The starting design is an 83-residue helical minibinder set against a DUF885 domain-containing protein from Labrys. Its second helix lies across a largely helical surface of the target. All structures and outcomes here are computed, not measured, so the effects on binding may be mistaken.

Target sequence: MHAHTVRHFARRLCLASSLALSACFLSGSAGASDDQVKLTAPMVEKFIAARGELAVLAADLTKKYGDRSDTPGDDPVASLPAFQDIAEAKTRTDAILTKYDFKDLDTLDIVTNSVMLAYQADVPDNSGGNAAENAQNDPEAEKAKARAEIEADQSLTPEKRKEALQQLDEQFASLQALTPLPGNAEVVKPFLDRLKPIAEAN

Starting design: MSRKEIAKRIFEKFEAILKNLDPNFHPLVKAFFKKFLFHPKFAVWFFKRLIKYIPKHFPEKKEELEEAIREFSELLREARKRR

A model of the two together, with the target as the first chain:
């Protein structure tokens, strides 16, 4: 049982992970849905104001038409896409977006992602104050450690070693695309107190 | 259940899923995103971003990841009622 299960698991991981991850993760989805934008201070100002008005609208729509959202959490703005087939809701949503120079809810979502990722990079870790654990949050060091382990693994053929290193690089790049764009944390830093209510609602 | 306990449960479930995907992936995710994992609202928000792309790379885990999202949503909704 144990030896059979271990061989089956390792064989599946090796084949499925390296091919599927590199082809799909980088080519389309990250570019379309989780894209970030370079933030500016005026953009963050408009974002905060727009989110405030949109939250009030979302609460009003929920009260009037019922809860249509399938999203988890208590961010009322995340519910707005579920109301867009109602003419009143679309008109009122579009009016607020236009007022603050957002093209649509998808554009607002990209800015929301950019702000949320930047905000989290700026705030203190609230995980219970483990300073040693926080000091080990270094993705480059983890990548270097993994590379060294792969390069030293005498059980790998040269071809398998090359594949493992390529897979590591692709995994790292995919995760790095989910970190804040360079400069965004600096732009967001003056706004942390004003962003806290928004970030805690999300 | 307290928010700290919910965050711990979210972290443990997410970690178990990641450990079963690829042994190098889990340490990289922790190194990049540990702060998200200790804040339950951010953990769910972050996991939803990952799950948009991970099913294309790990299609055999799609249902497991979607079930985890539903479970986290129920835990957060339960914690909100206790306010």
């Amino acid at each position: 049982m144990h030896a059979h299960t271990v061989r089956h698991f390792a064989r599946r991981l090796c084949l499925a992970s390296s091919l599927a991850l590199s082809a799909c993760f980088l080519s389309g989805s990250a570019g379309a849905s989780d894209d970030q934008v370079k933030l500016t201070a005026p953009m963050v100002e408009k974002f905060i104001a727009a989110r405030g008005e949109l939250a009030v609208l979302a609460a009003d729509l929920t009260k009037k038409y019922g809860d249509r959202s399938d999203t988890p959490g208590d961010d009322p703005v995340a519910s707005l896409p579920a109301f867009q087939d109602i003419a009143e809701a679309k008109t009122r949503t579009d009016a607020i977006l236009t007022k603050y120079d957002f093209k649509d809810l998808d554009t607002l979502d990209i800015v929301t992602n950019s702000v949320m990722l930047a905000y989290q990079a700026d705030v203190p870790d609230n995980s219970g104050g483990n300073a040693a654990e926080n000091a080990q949050n270094d993705p480059e060091a983890e990548k270097a450690k993994a590379r060294a382990e792969i390069e030293a693994d005498q059980s790998l053929t040269p071809e398998k070693r090359k594949e493992a290193l390529q897979q590591l690089d692709e995994q790292f790049a995919s995760l790095q695309a989910l970190t804040p764009l360079p400069g965004n944390a600096e732009v967001v830093k003056p706004f942390l107190d004003r962003l806290k209510p928004i970030a805690e609602a999300n | 259940m307290s928010r700290k306990e919910i965050a711990k449960r979210i972290f443990e479930k997410f970690e178990a899923i990641l450990k079963n995907l690829d042994p190098n992936f889990h340490p990289l995710v922790k190194a990049f995103f540990k702060k998200f994992l200790f804040h339950p609202k951010f953990a769910v928000w972050f996991f939803k971003r990952l799950i948009k792309y991970i099913p294309k790379h790990f299609p055999e885990k799609k249902e497991e990841l979607e079930e985890a999202i539903r479970e986290f949503s129920e835990l957060l909704r339960e914690a909100r009622k206790r306010r």

Binder F25, L28, V29, F32 and F33 gather around target L175, while binder F42 and W45 rest against target M116. Binder R49 forms a salt bridge with target D109, and helix 4 reaches target P72 and D74. Each variant is compared with its parent, the best design up to that point.

## Variant 1

L21->M, F32->W and H39->L together give a poorer predicted binder. In the parent, binder F32 sits among target P139, F172, L175, Q176 and T179, whereas H39 is peripheral and L21 makes no consistent contact. Tryptophan may crowd that site, but the variant cannot be placed reliably and the substitutions cannot be separated.

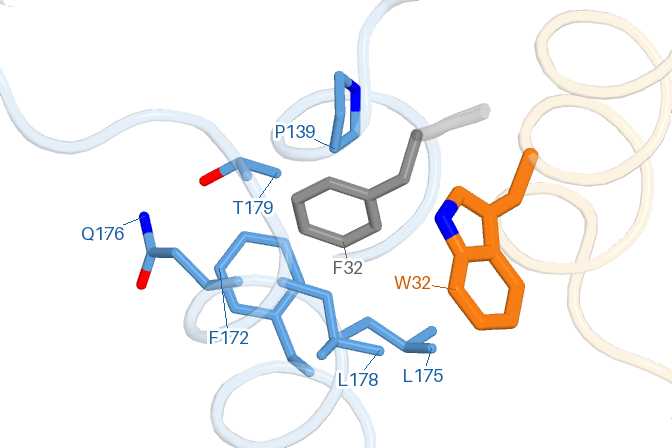
F32->W overlaid on the parent's pose near target P139, F172 and L175, with the old side chain gray, the new one orange and target residues blue. Only one of the repeated predictions is pictured each time, with dashes for its possible hydrogen bonds; some don't hold up in repeat predictions, and the text doesn't count them.

## Variant 2

With F36->L, predicted affinity is lower. The binder's helix 2 phenylalanine lies against target Q120, and its flat ring may cover that side chain better than leucine can. The variant's own contacts are uncertain.

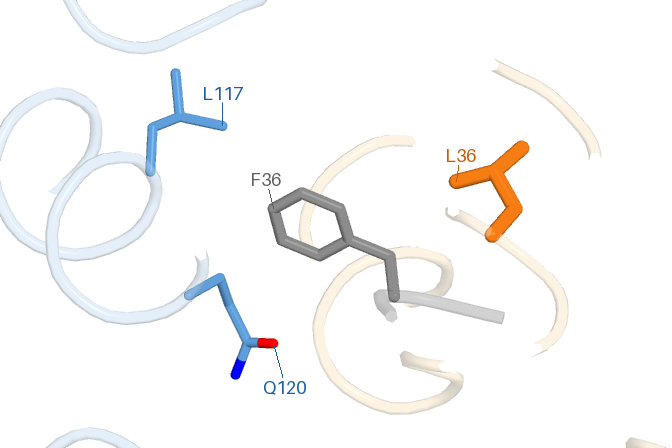
F36->L overlaid on the parent's pose beside target L117 and Q120.

## Variant 3

N24->Y is a poorer predicted binder. Binder N24, in helix 2, only grazes target A146, I150 and L168. Those light contacts do not explain the decline, and the variant has no dependable modelled position.

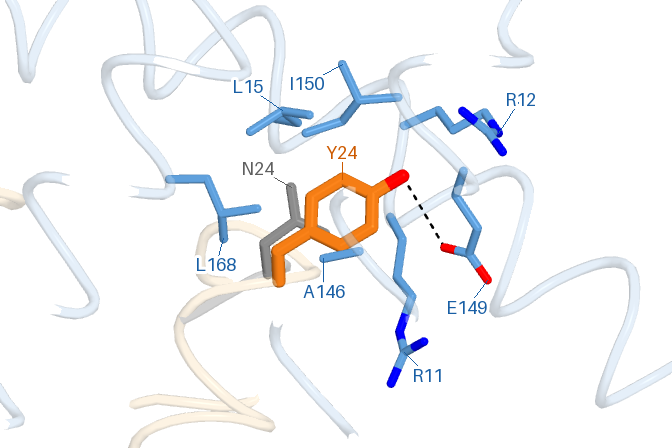
N24->Y with target residues including A146, E149, I150 and L168.

## Variant 4

Predicted affinity is lower with H39->S. The binder's loop histidine brushes target Q120 and N126. Serine has less reach and might lose these contacts, although the resulting complex is too uncertain to tell.

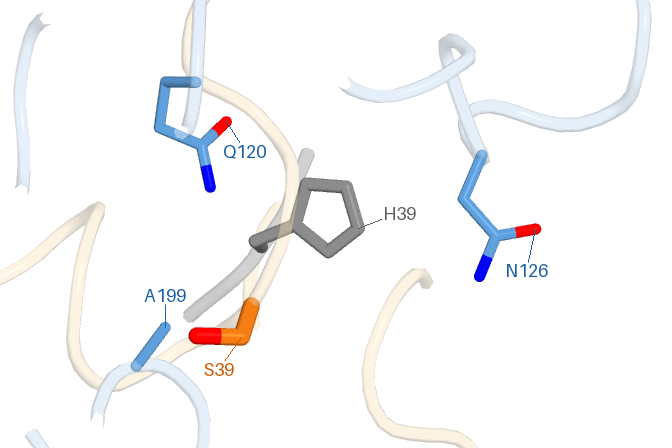
H39->S overlaid on the parent's pose near target Q120, N126 and A199.

## Variant 5

K34->L makes a poorer predicted binder. Binder K34 extends from helix 2 to target N137, a polar loop residue that plausibly suits a flexible, charged neighbor better than leucine. No clear binding arrangement emerges for the variant.

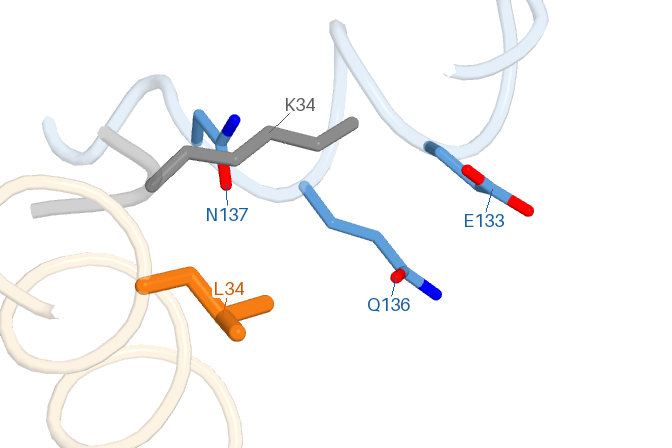
K34->L with target E133, Q136 and N137.

## Variant 6

Y53->R has lower predicted affinity. Binder Y53, in helix 3, has no persistent contact with the target in this parent, and the arginine variant cannot be positioned with confidence. The contacts leave the outcome unexplained.

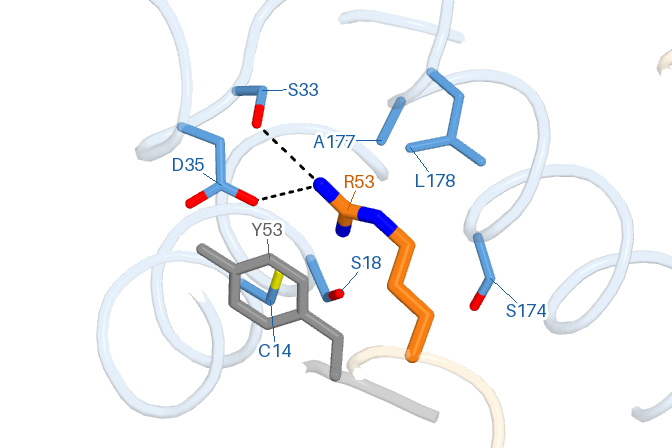
Y53->R with target residues including S174, A177 and L178.

## Variant 7

P27->R with W45->Y is a better predicted binder and becomes the parent. Where binder P27 only skimmed target E142, the arginine forms salt bridges with E142 and E149 and lies against A146. In helix 3, binder Y45 keeps the tryptophan's contact with target M116 but gives up N113 and L117.

The binder also moves, bringing its R3, K41 and L76 against target D74, A199 and P72, respectively. Charge pairing with the glutamates is an attractive explanation, but neither substitution is tested alone.

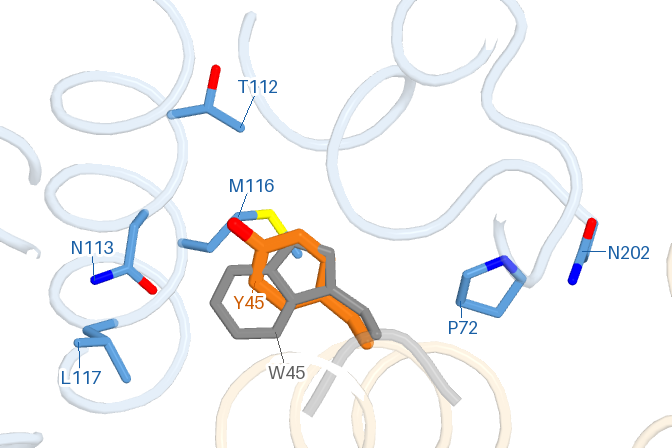
W45->Y with target residues including N113, M116 and L117.

## Variant 8

Combining R27->W and R49->K yields a much poorer predicted binder, with no trustworthy placement. Tryptophan cannot reproduce binder R27's salt bridges to target E142 and E149. Lysine retains the charge of binder R49, but may not match its salt bridge and backbone hydrogen bond to target D109. Either substitution could be responsible.

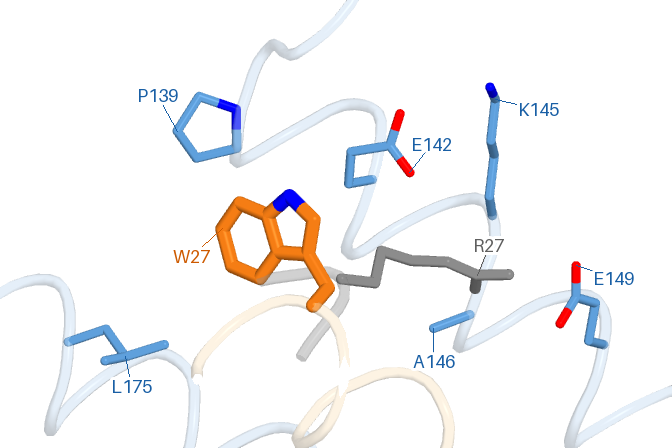
R27->W overlaid on the parent's pose near target E142, A146 and E149.

## Variant 9

I51->V and K52->R leave predicted affinity essentially unchanged, and the parent is retained. Neither side chain at binder position 51, in helix 3, engages the target consistently. Position 52 trades a salt bridge with target D35 for contact with target S18 and F25, while binder R3 and L76 lose their contacts with target D74 and P72. These gains and losses may cancel.

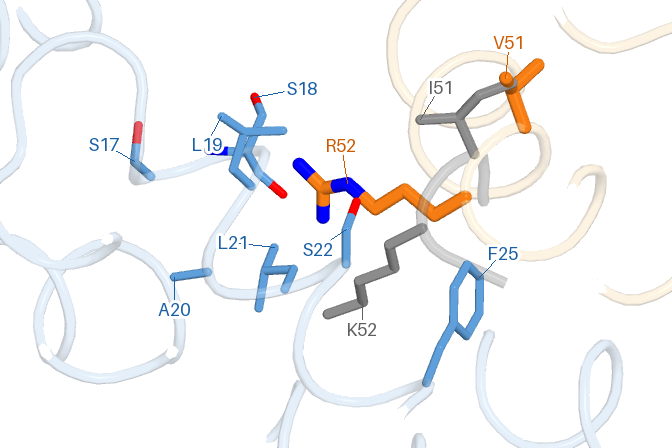
K52->R and I51->V with target residues including S18, L21 and F25.

## Variant 10

Predicted affinity is far lower with L28->K, F36->M and F42->Y. Binder L28 nestles among target residues including L168 and F172, where a charge could be costly to bury. Binder F36 contacts target L117 and Q120, and binder F42 spans target M116, Y119, Q120, A199 and E200. Their replacements remove a ring and add a hydroxyl, respectively. The variant's arrangement is unresolved, as is each substitution's share of the loss.

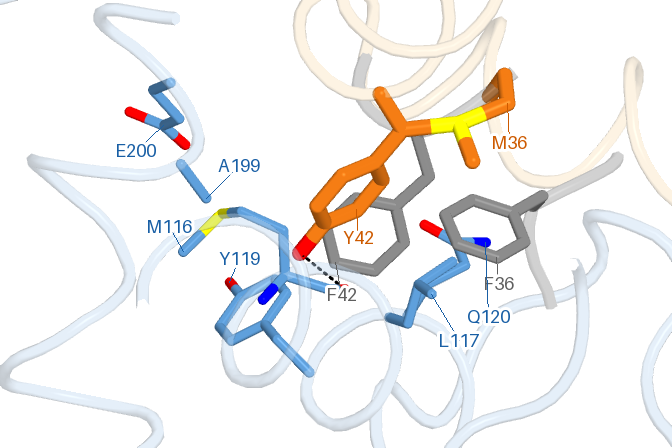
F42->Y and F36->M with target residues including M116, Y119 and Q120.

## Variant 11

R27->M, F33->M and V44->F produce a poorer predicted binder. Binder M27 merely grazes target E142, without the arginine's salt bridges, and binder M33 loses the phenylalanine's contacts with target L175, L178 and T179. Binder position 44 touches target P72 with either side chain.

The binder settles differently, gaining contacts with target N126 and A177 but losing hydrogen bonds from its D22 and K35. Lost charge pairing and lost hydrophobic contact may both contribute.

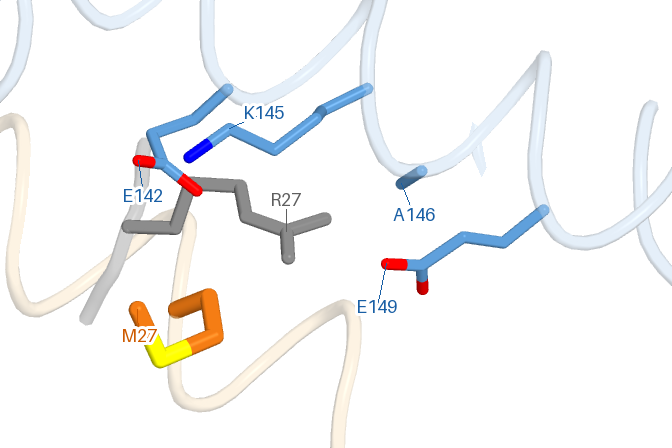
R27->M with target E142, K145, A146 and E149.

## Variant 12

L28->I, F38->I and K62->R give far lower predicted affinity and an uncertain complex. Binder L28 is closely surrounded by target side chains, whereas F38 lightly touches target D125, S127 and N134, and K62 has no regular partner. Isoleucine branches nearer the backbone than leucine and may fit poorly at position 28, though that effect is not isolated.

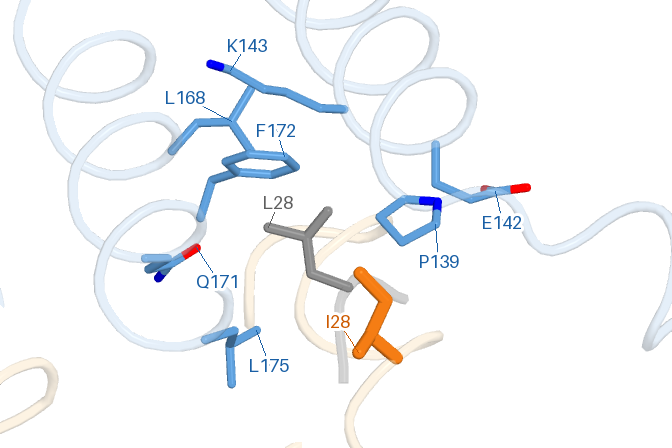
L28->I overlaid on the parent's pose near target L168, F172 and L175.

## Variant 13

N24->Y, now on the variant 7 parent, is a comparable predicted binder and is not carried forward. The tyrosine makes fuller contact with target A146, E149 and I150, and binder R80 gains a salt bridge with target D74. However, binder R3 leaves D74, and binder D22 and K41 lose hydrogen bonds to target Q171 and the I198 backbone. The contrast with variant 3 suggests that this substitution's effect depends on the rest of the binder.

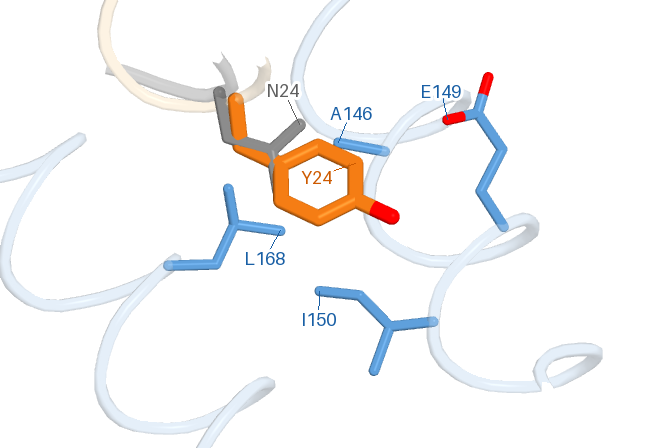
N24->Y with target A146, E149, I150 and L168.

## Variant 14

With Y53->L, I69->Y and L76->M, predicted affinity is higher, and this variant becomes the parent. Binder L53 keeps the tyrosine's contact with target L178 and adds A177, a nonpolar pair suited to leucine. In helix 4, binder Y69 reaches target P72, which isoleucine did not, and M76 maintains contact with the same proline. Aromatic rings often stack well against proline.

As the binder repositions, its D22 hydrogen-bonds to target Q167, its F32 exchanges target Q176 for L178, and its K48 pairs with target D109. Binder R3 and F33 lose contact with target D74 and L175, respectively. The gain belongs to the set as a whole.

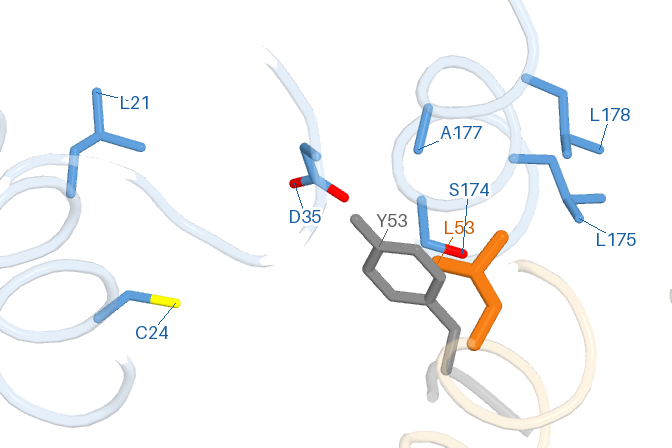
Y53->L with target residues including L175, A177 and L178.

## Variant 15

F38->G is a better predicted binder and is kept. At the end of binder helix 2, phenylalanine only brushed target N126, whereas glycine forms a backbone-to-backbone hydrogen bond with it. Removing the side chain probably lets the chains approach more closely. Binder H39 and F42 gain contact with target Q120 and A199, while binder F36 leaves Q120 and binder R49 loses packing with target N113 and a hydrogen bond to the A177 backbone.

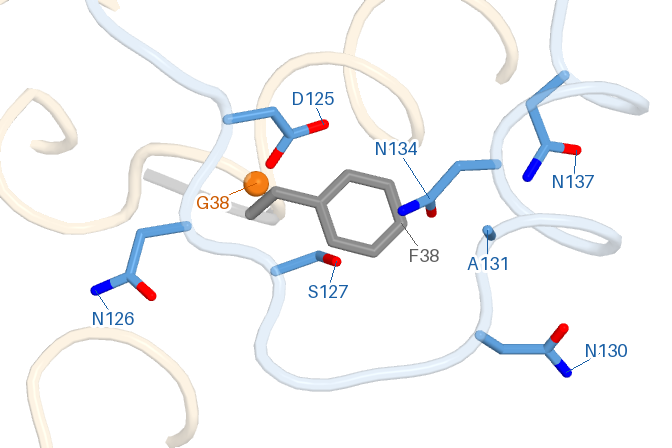
F38->G with target residues including D125, N126 and S127.

## Final design and target preferences

Variant 15 is the best design overall, carrying P27->R, F38->G, W45->Y, Y53->L, I69->Y and L76->M. It is a far better predicted binder than the starting design, and its interface is modelled with confidence.

Final design: MSRKEIAKRIFEKFEAILKNLDPNFHRLVKAFFKKFLGHPKFAVYFFKRLIKLIPKHFPEKKEELEEAYREFSELMREARKRR

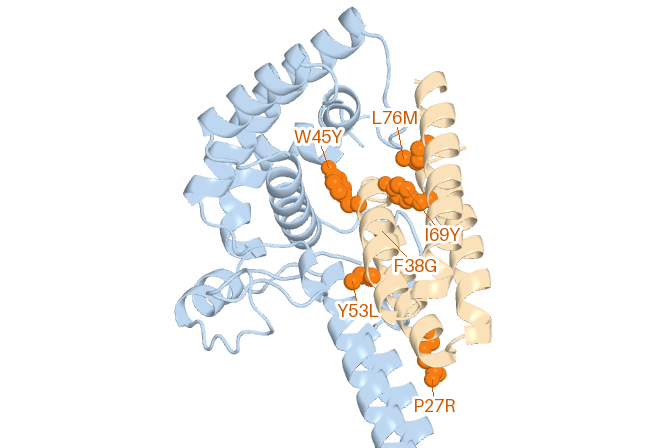
The final complex, with the target pale blue, the binder pale orange and side chains that differ from the start shown as orange spheres.

The predictions favor hydrophobic coverage of target F172, L175 and L178, supplied by binder F25, L28, V29, F32, F46, L50 and L53. Aromatic side chains at binder 42 and 45 cover the target's M116 to Q120 region, and aromatic or nonpolar ones at 44, 69, 72 and 76 surround target P72. Around these patches, the favored designs set positive charge against acidic residues: binder R27 at target E142 and E149, binder K48 at target D109, and binder R3 and R83 at target D74. Glycine at binder 38, which meets the backbone of target N126, is the only gain traced to a single substitution.

The predictions argue against F36->L, H39->S, K34->L and Y53->R, each unfavorable alone in the starting design, and show no benefit from N24->Y. Because the evidence comes from combined substitutions, they caution more tentatively against removing the charge at binder 27, replacing L28 with lysine or isoleucine, and enlarging F32.